Biochemist: Which surface does the binder cover on this target, the C-terminal domain of an IclR family transcriptional regulator from Pseudonocardiaceae?

The target sequence is MRAAEPVMHSLSADLEETSHLCVLRDREVLTLLSVSGHSFRVHEWEGRGVPADRTSAGRVLLFDATPDELYVRFPGHPALPALWTTIRAARDEGFARVAEEFEAGLSGVSAPVRDFRGRVVAALNISAPHARIGSRLAEAGTRTVTAADVVSAHLGWEPEPPPGRMT

The starting minibinder, 81 residues long, is DDDDDDDYVILVDIEDPDSDDYFILHGTILGDDGDLYYIEAIYRRSDGKLEIIKSNAGDEDIIREAREYLEEFIEHLERRR

Predicted structure:
Amino acid sequence: MRAAEPVMHSLSADLEETSHLCVLRDREVLTLLSVSGHSFRVHEWEGRGVPADRTSAGRVLLFDATPDELYVRFPGHPALPALWTTIRAARDEGFARVAEEFEAGLSGVSAPVRDFRGRVVAALNISAPHARIGSRLAEAGTRTVTAADVVSAHLGWEPEPPPGRMT
Amino acid sequence: DDDDDDDYVILVDIEDPDSDDYFILHGTILGDDGDLYYIEAIYRRSDGKLEIIKSNAGDEDIIREAREYLEEFIEHLERRR
């Protein structure tokens, strides 16, 4: 939590948008931390979160899920194969993006925060008005991945070297 | 066990990670009841002991899982040093 704050401040300053650190509770996304301008906020959450299947943060938090785990987590979901395809595509890209899919006028990017075991334990999210961020979601996503990797390093995560490297 | 991580999401933060003497660890735990809990622990390098300083978790299972996670995390950090 504390190690994420300076990273989130830098990311929010770079993009001039609010950043969030999010976790998965069942099929909902809970925001634990937010940074906007010079403000840092720790949320004490007792209510409902937002649906994980429809947000960039939720898709990232599901990166490690199997098809069976999605079936159990979202019983009766009308489009599980499409959801699975969307999650896999985002995992292959290294981050998730949503352009107005959950709420009109808002777009977001999210990147995985991994612990020492390599598991996704949180998502680092940027959510902003589509008019401000919609034309640069790929750039925002890449910057968010870089920030998320710094947070992950504090959790003991060590990325593998690129393939094909000779030593 | 494969099941011990399914019920809990644990985020750990280390205060003074460069200290040679001890680490202070702050854990945020999402319990299987859907509530968020906090744990603060100290690890002393001189004797290798992890001590829970404070927590708002009343459930013995949540405390046990958090301790196991923190011990595994410390083992990982010590291997990298």

Structural biologist: It covers the target's N-terminus and a patch around Phe116, Val121 and Leu155. The binder's first strand lies against target Met1, Arg2 and Val121, while its second helix runs across Phe116 toward Glu158. Every structure and every verdict on binding here is computed rather than measured. Each variant is compared with the reference, the best design so far.

Biochemist: Would V12M+L30F be a stronger or a weaker candidate?

Structural biologist: Neither; it is predicted to be about equivalent, so the reference stays. In the second strand, binder Leu30 only grazes target Leu24, whereas Phe30 rests against target Val23, Leu30 and Leu32. Binder Met12 stays peripheral. Binder Asp13 loses its hydrogen bonds to the target's backbone, which may offset the added packing.

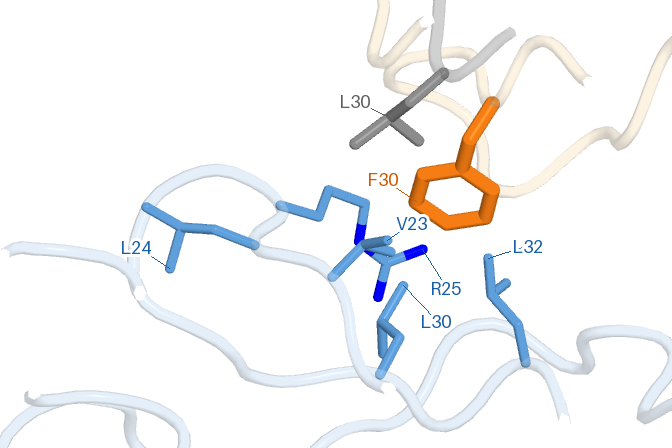
L30F near target Val23, Leu30 and Leu32, with the old side chain gray, the new one orange and target residues blue. Here and below, any dashes link polar atoms that lie close in one sampled model; some don't hold up in repeat predictions, and the text doesn't count them.

Biochemist: Would you keep V9L+V12L+F73T or drop it?

Structural biologist: Drop it; predicted binding suffers. The variant has no reliable placement on the target. The two first-strand valines make only glancing contacts, but binder Phe73, in the second helix, sits against target Phe116 and Leu155. Small, polar threonine probably cannot fill that space, though the leucines could contribute.

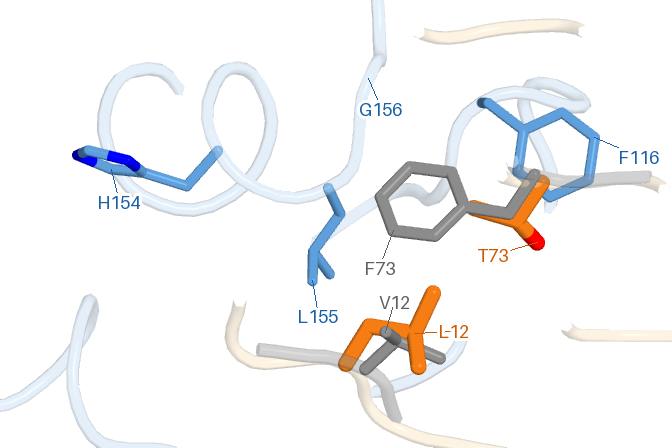
F73T and V12L laid onto the earlier pose, near target Phe116 and Leu155.

Biochemist: Is complex formation favoured or disfavoured by F73S+R80Y?

Structural biologist: Disfavoured, by prediction, and the binding mode becomes uncertain. Serine removes the same aromatic ring, and tyrosine cannot reproduce the salt bridge from binder Arg80 to target Glu158. Either loss could be responsible.

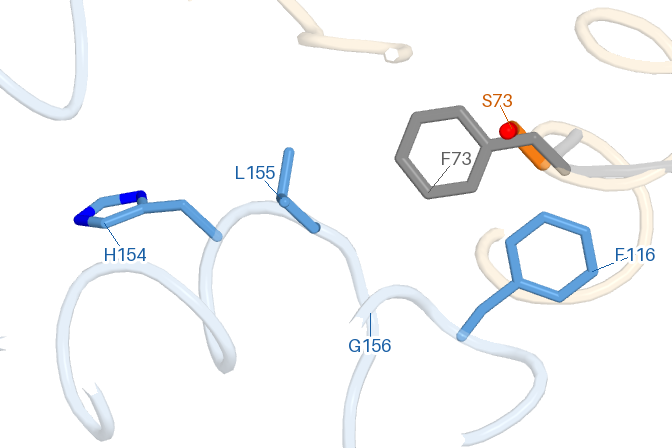
F73S laid onto the earlier pose, near target Phe116 and Leu155.

Biochemist: Is E15D+T28V+E72R stronger or weaker?

Structural biologist: Weaker in the model, with no dependable pose. Binder Glu15, in a loop, pairs with target Arg2, and aspartate has less reach. Binder Glu72 leans on target Phe116, and arginine reverses its charge. Valine removes the hydroxyl of binder Thr28, which brushes target Met1. The effects cannot be separated.

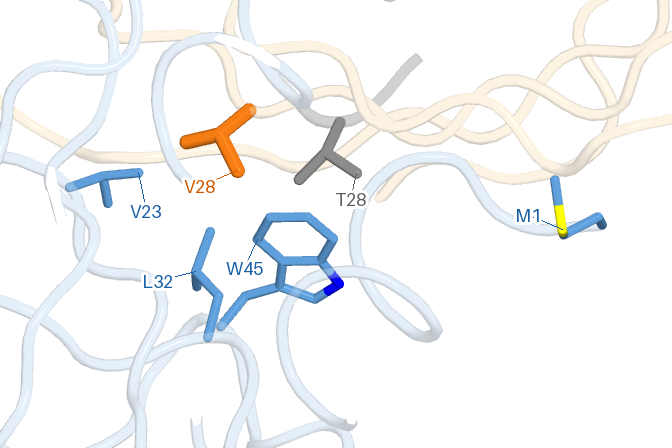
T28V near target Met1, Val23, Leu32 and Trp45.

Biochemist: Keep or drop D13N+Y69R?

Structural biologist: Drop it; predicted binding suffers badly, and no clear pose emerges. Binder Asp13 hydrogen-bonds to the backbone of target Arg2 and Ala3. Binder Tyr69, in the second helix, hydrogen-bonds to target Asp115 and lies against Phe116 and Arg117. Swapping that ring for a positive charge beside Arg117 may be costly, but neither mutation is isolated.

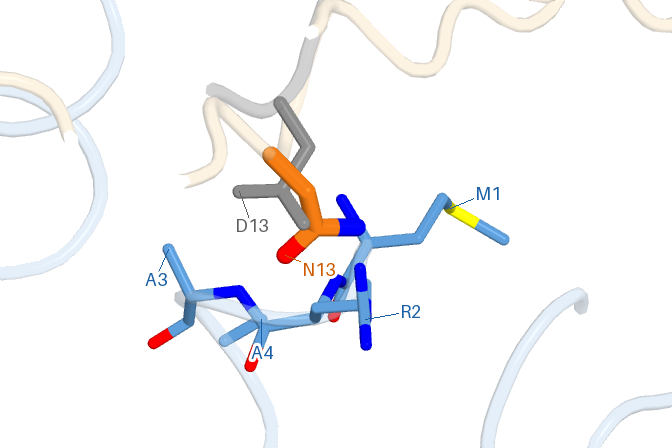
D13N laid onto the earlier pose, near target Met1, Arg2, Ala3 and Ala4.

Biochemist: Does E15D+H26T+E72Y favour the complex?

Structural biologist: It is predicted to disfavour it, again without a trustworthy placement. Binder His26, in the second strand, has no steady contact to lose. Shortening binder Glu15 and replacing Glu72 may disturb their respective contacts with target Arg2 and Phe116.

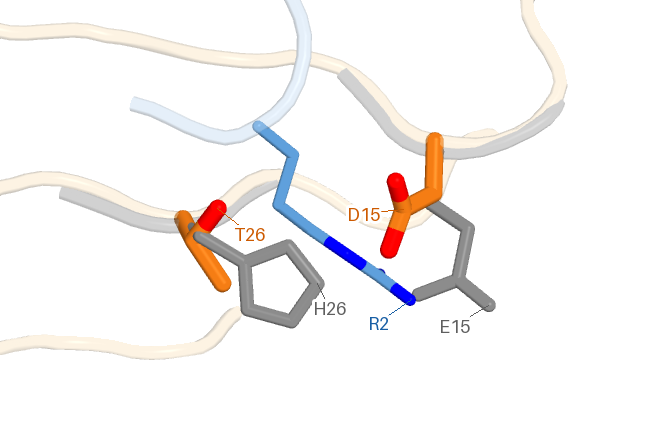
H26T and E15D laid onto the earlier pose, near target Arg2.

Biochemist: Would D1S+D13F be stronger or weaker?

Structural biologist: Stronger, the prediction says, and it becomes the reference. Binder position 1 makes no steady contact either way. Phe13 gives up the aspartate's hydrogen bonds but nestles among target Met1, Ala3, Ala4, His154 and Leu155, and binder Ile14 gains a backbone hydrogen bond to His154. A ring filling this largely nonpolar site is the likelier cause, although D1S comes with it.

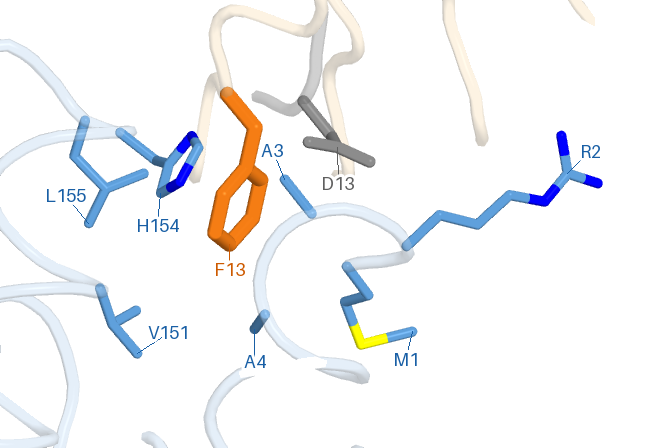
D13F among target Met1, Ala3, Ala4, His154 and Leu155.

Biochemist: Would you keep H76N?

Structural biologist: No; predicted binding falls sharply. Binder His76, in the second helix, rests on target Phe116, and with asparagine the complex has no convincing pose. This mutation stands alone, so the position matters, probably because a small amide cannot replace the ring's flat face.

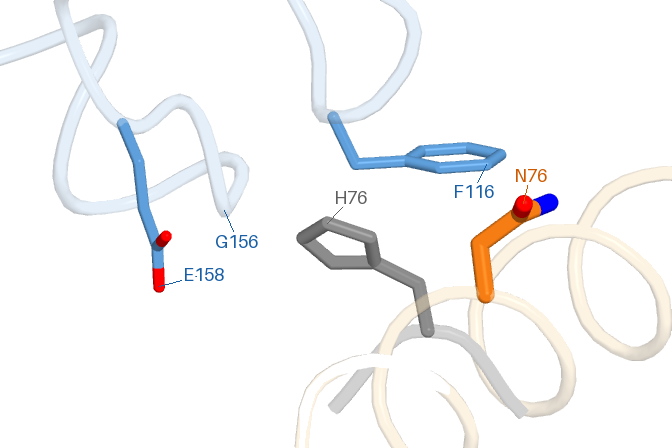
H76N near target Phe116, Gly156 and Glu158.

Biochemist: Is the complex favoured or disfavoured by D2N+D3G?

Structural biologist: Favoured in the model, so both mutations are carried forward. Neither binder position touches the target steadily, before or after, so contacts do not explain it. Trimming the very acidic N-terminus might ease repulsion within the binder.

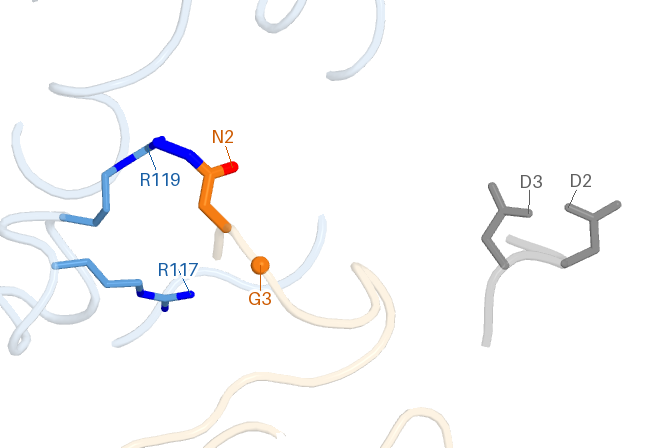
D2N and D3G, with the old binder laid onto the new pose and target Arg117 and Arg119 drawn.

Biochemist: Is G34P+E72D a stronger or a weaker candidate?

Structural biologist: Much weaker, by prediction. Binder Asp72 still meets target Phe116, and Pro34, like the glycine, skims target Arg25 and Trp45. Binder Asp33 gains a salt bridge to Arg25, but Val9 leaves target Val23 and Ile14 loses its backbone bond to target His154. Proline may distort the third strand and shift the binder, though E72D could share the blame.

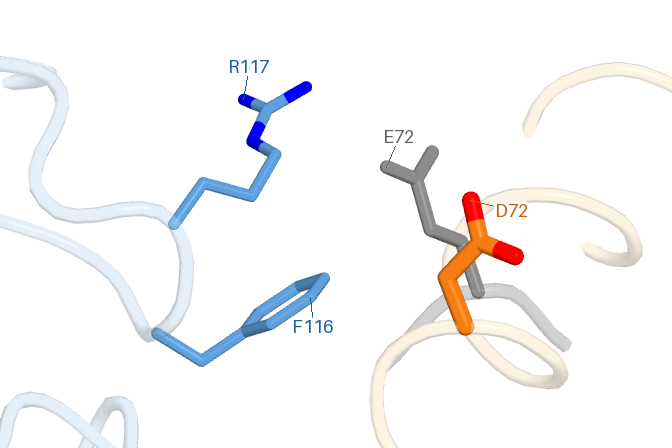
E72D near target Phe116 and Arg117.

Biochemist: Keep or drop L11A+L30F?

Structural biologist: Drop it; expected binding is far poorer, and the pose is unresolved. In the reference, binder Leu11 contacts target Val121 and binder Leu30 contacts target Arg25. Since L30F was tolerated in an earlier combination, I suspect the hollow that alanine would leave in the first strand.

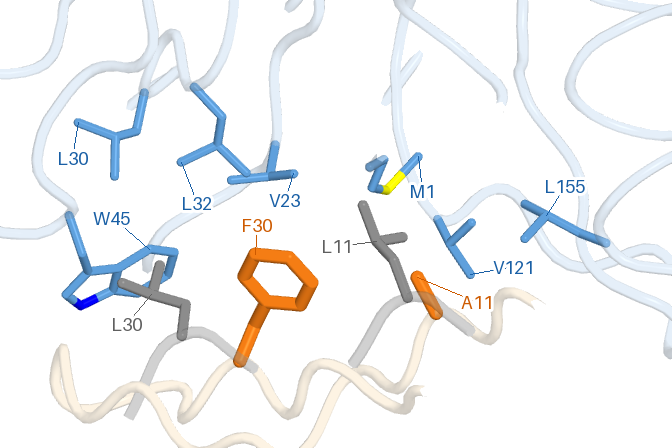
L30F and L11A with target Val23, Trp45, Val121 and Leu155.

Biochemist: Does V12A favour or disfavour the complex?

Structural biologist: It disfavours it in the model. Both side chains only brush target His154 and Leu155, yet the backbone bond from binder Ile14 to His154 disappears. Valine suits a strand better than alanine and may help hold this one in position.

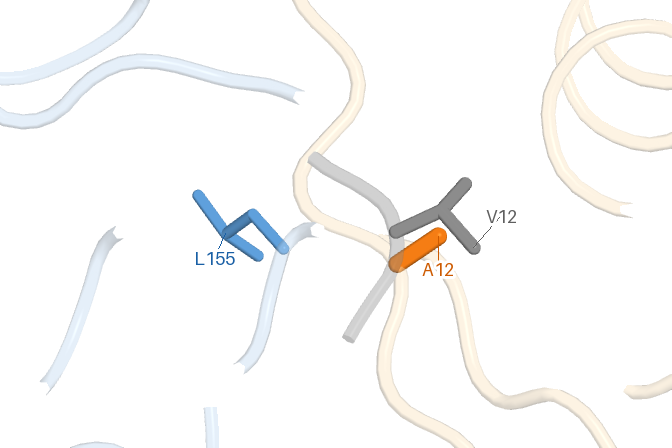
V12A near target Leu155.

Biochemist: Would G3Y+H76F be stronger or weaker?

Structural biologist: Weaker, as computed. Binder Phe76 keeps the contact with target Phe116, and position 3 still has no steady partner, so the contacts offer no explanation. Histidine's polar nitrogens may matter as well as its ring, or tyrosine may suit the N-terminus poorly.

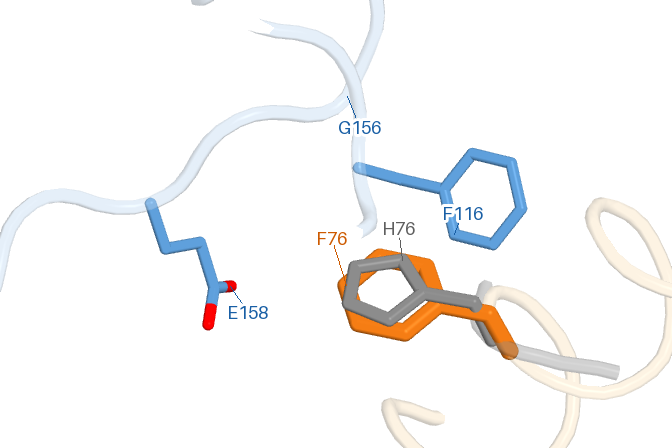
H76F near target Phe116, Gly156 and Glu158.

Biochemist: Would you keep or drop V9I?

Structural biologist: Keep it as the new reference; predicted binding improves. Binder Val9 reaches target Val23, while Ile9 reaches Arg25 too. The backbones of binder Asp7, Leu30 and Gly31 also gain hydrogen bonds to Arg25. The extra carbon seems to help seat that arginine while preserving the branched shape that strands prefer.

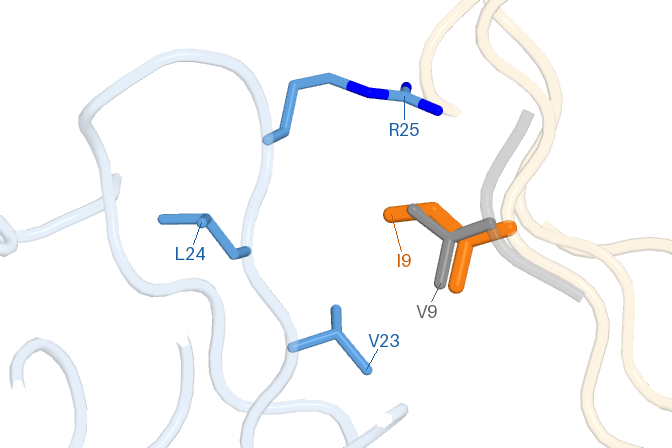
V9I near target Val23, Leu24 and Arg25.

Biochemist: Is complex formation favoured by F13W+E15Y?

Structural biologist: It is strongly disfavoured in the prediction. Binder Trp13 occupies the same site and reaches target Val151, but loses His154, and Ile14 loses its backbone-to-backbone bond there. Binder Ile9 also lets go of target Arg25. Tryptophan may be too bulky, although Tyr15, which grazes target Arg2 instead of His154, could contribute.

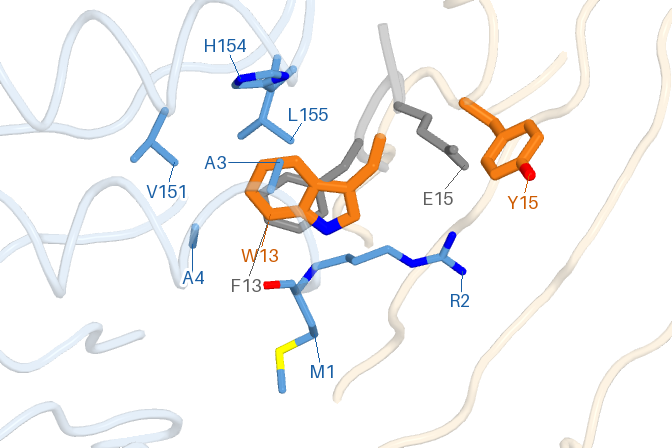
F13W and E15Y near target Met1, Arg2, Val151, His154 and Leu155.

Biochemist: Is E15M+R80Q stronger or weaker?

Structural biologist: Far weaker, the model suggests. Neutral Gln80 retains only a slight contact with target Glu158 in place of the salt bridge, and Met15 loses the glutamate's light touch on target His154. Binder Ile9 and Pro17 also lose packing. The missing charge pair is a plausible cause, but it is not isolated.

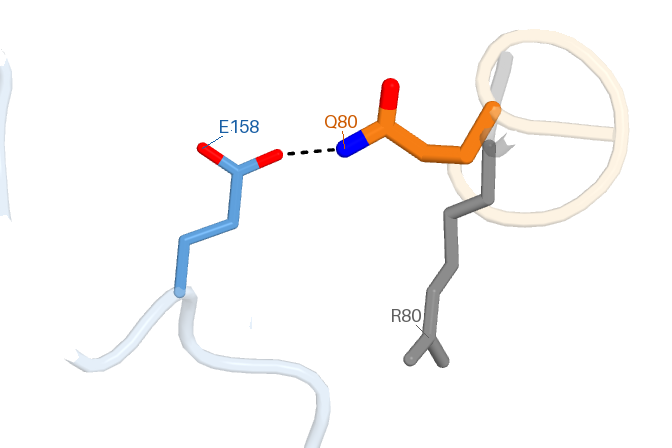
R80Q near target Glu158.

Biochemist: Keep or drop D7N+I9T?

Structural biologist: Drop it; predicted binding suffers greatly. Binder Thr9 only skims target Val23, Leu24 and Val121, and the backbone bonds from binder positions 7 and 30 to target Arg25 vanish. Threonine is branched but smaller and polar, probably a poor match for Val23. Asn7 also removes a negative charge near that arginine.

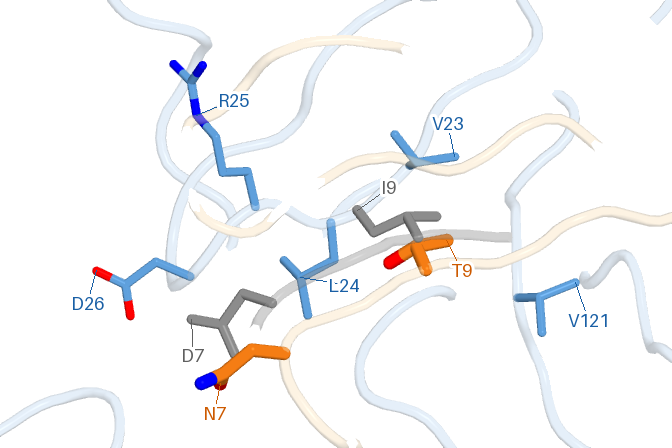
I9T and D7N near target Val23, Leu24, Arg25 and Val121.

Biochemist: Is the complex favoured or disfavoured by I14L+H26N+E40D?

Structural biologist: Favoured, by prediction, and it becomes the reference. In the binder's third strand, Asp40 forms a salt bridge with target Arg2, where glutamate had no steady contact, and Asn26 now brushes that arginine. Binder Leu14 keeps the backbone bonds to target His154, and Pro17 gains contact with target Ala153. The salt bridge is an appealing explanation, but the mutations share the credit.

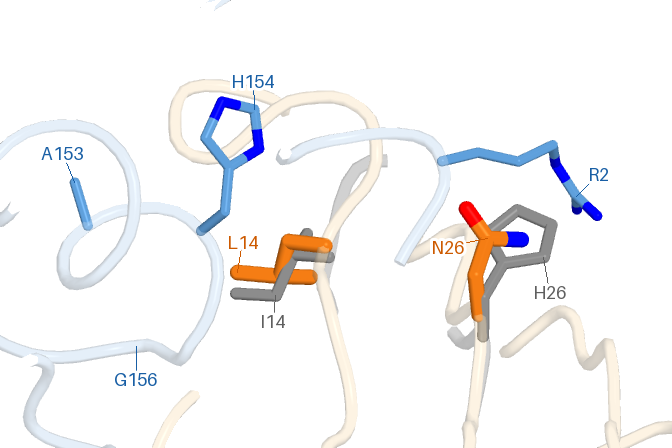
I14L and H26N with target Arg2, Ala153 and His154.

Biochemist: Which design is best overall?

Structural biologist: That one, carrying D1S+D2N+D3G+V9I+D13F+I14L+H26N+E40D. It is predicted to bind far better than the starting design, with a confidently modelled interface.

Its sequence is SNGDDDDYIILVFLEDPDSDDYFILNGTILGDDGDLYYIDAIYRRSDGKLEIIKSNAGDEDIIREAREYLEEFIEHLERRR

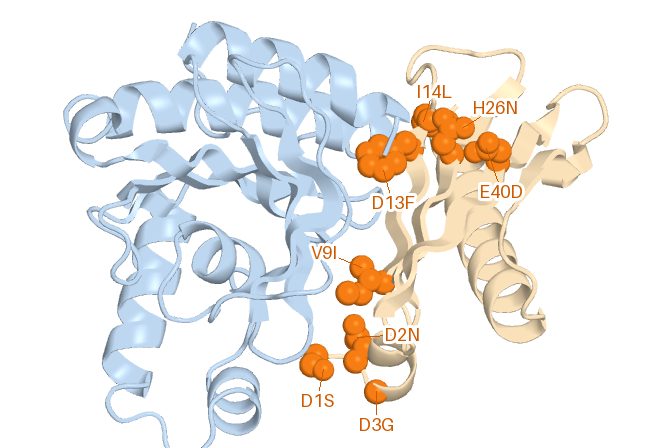
The final complex, with the target pale blue, the binder pale orange and side chains that differ from the start as orange spheres.

Biochemist: What does this target want from a binder?

Structural biologist: The predictions favour a well-fitted hydrophobic first strand: binder Ile9 against target Val23, Leu11 against Val121, and Phe13 between the target's N-terminus and Leu155. Binder position 14 supplies backbone hydrogen bonds to target His154, apparently supported by Val12. On the second helix, they favour binder Tyr69, Glu72, Phe73 and His76 gathered around target Phe116. Complementary charges flank this core, with binder Asp40 facing target Arg2 and binder Arg80 facing target Glu158.

The clearest things to avoid are asparagine at binder position 76 and alanine at 12, each unfavourable alone. Combined mutations also argue, less firmly, against small or polar residues at 9, 11 and 73, tryptophan at 13, proline at 34, arginine at 69 and losing the positive charge at 80.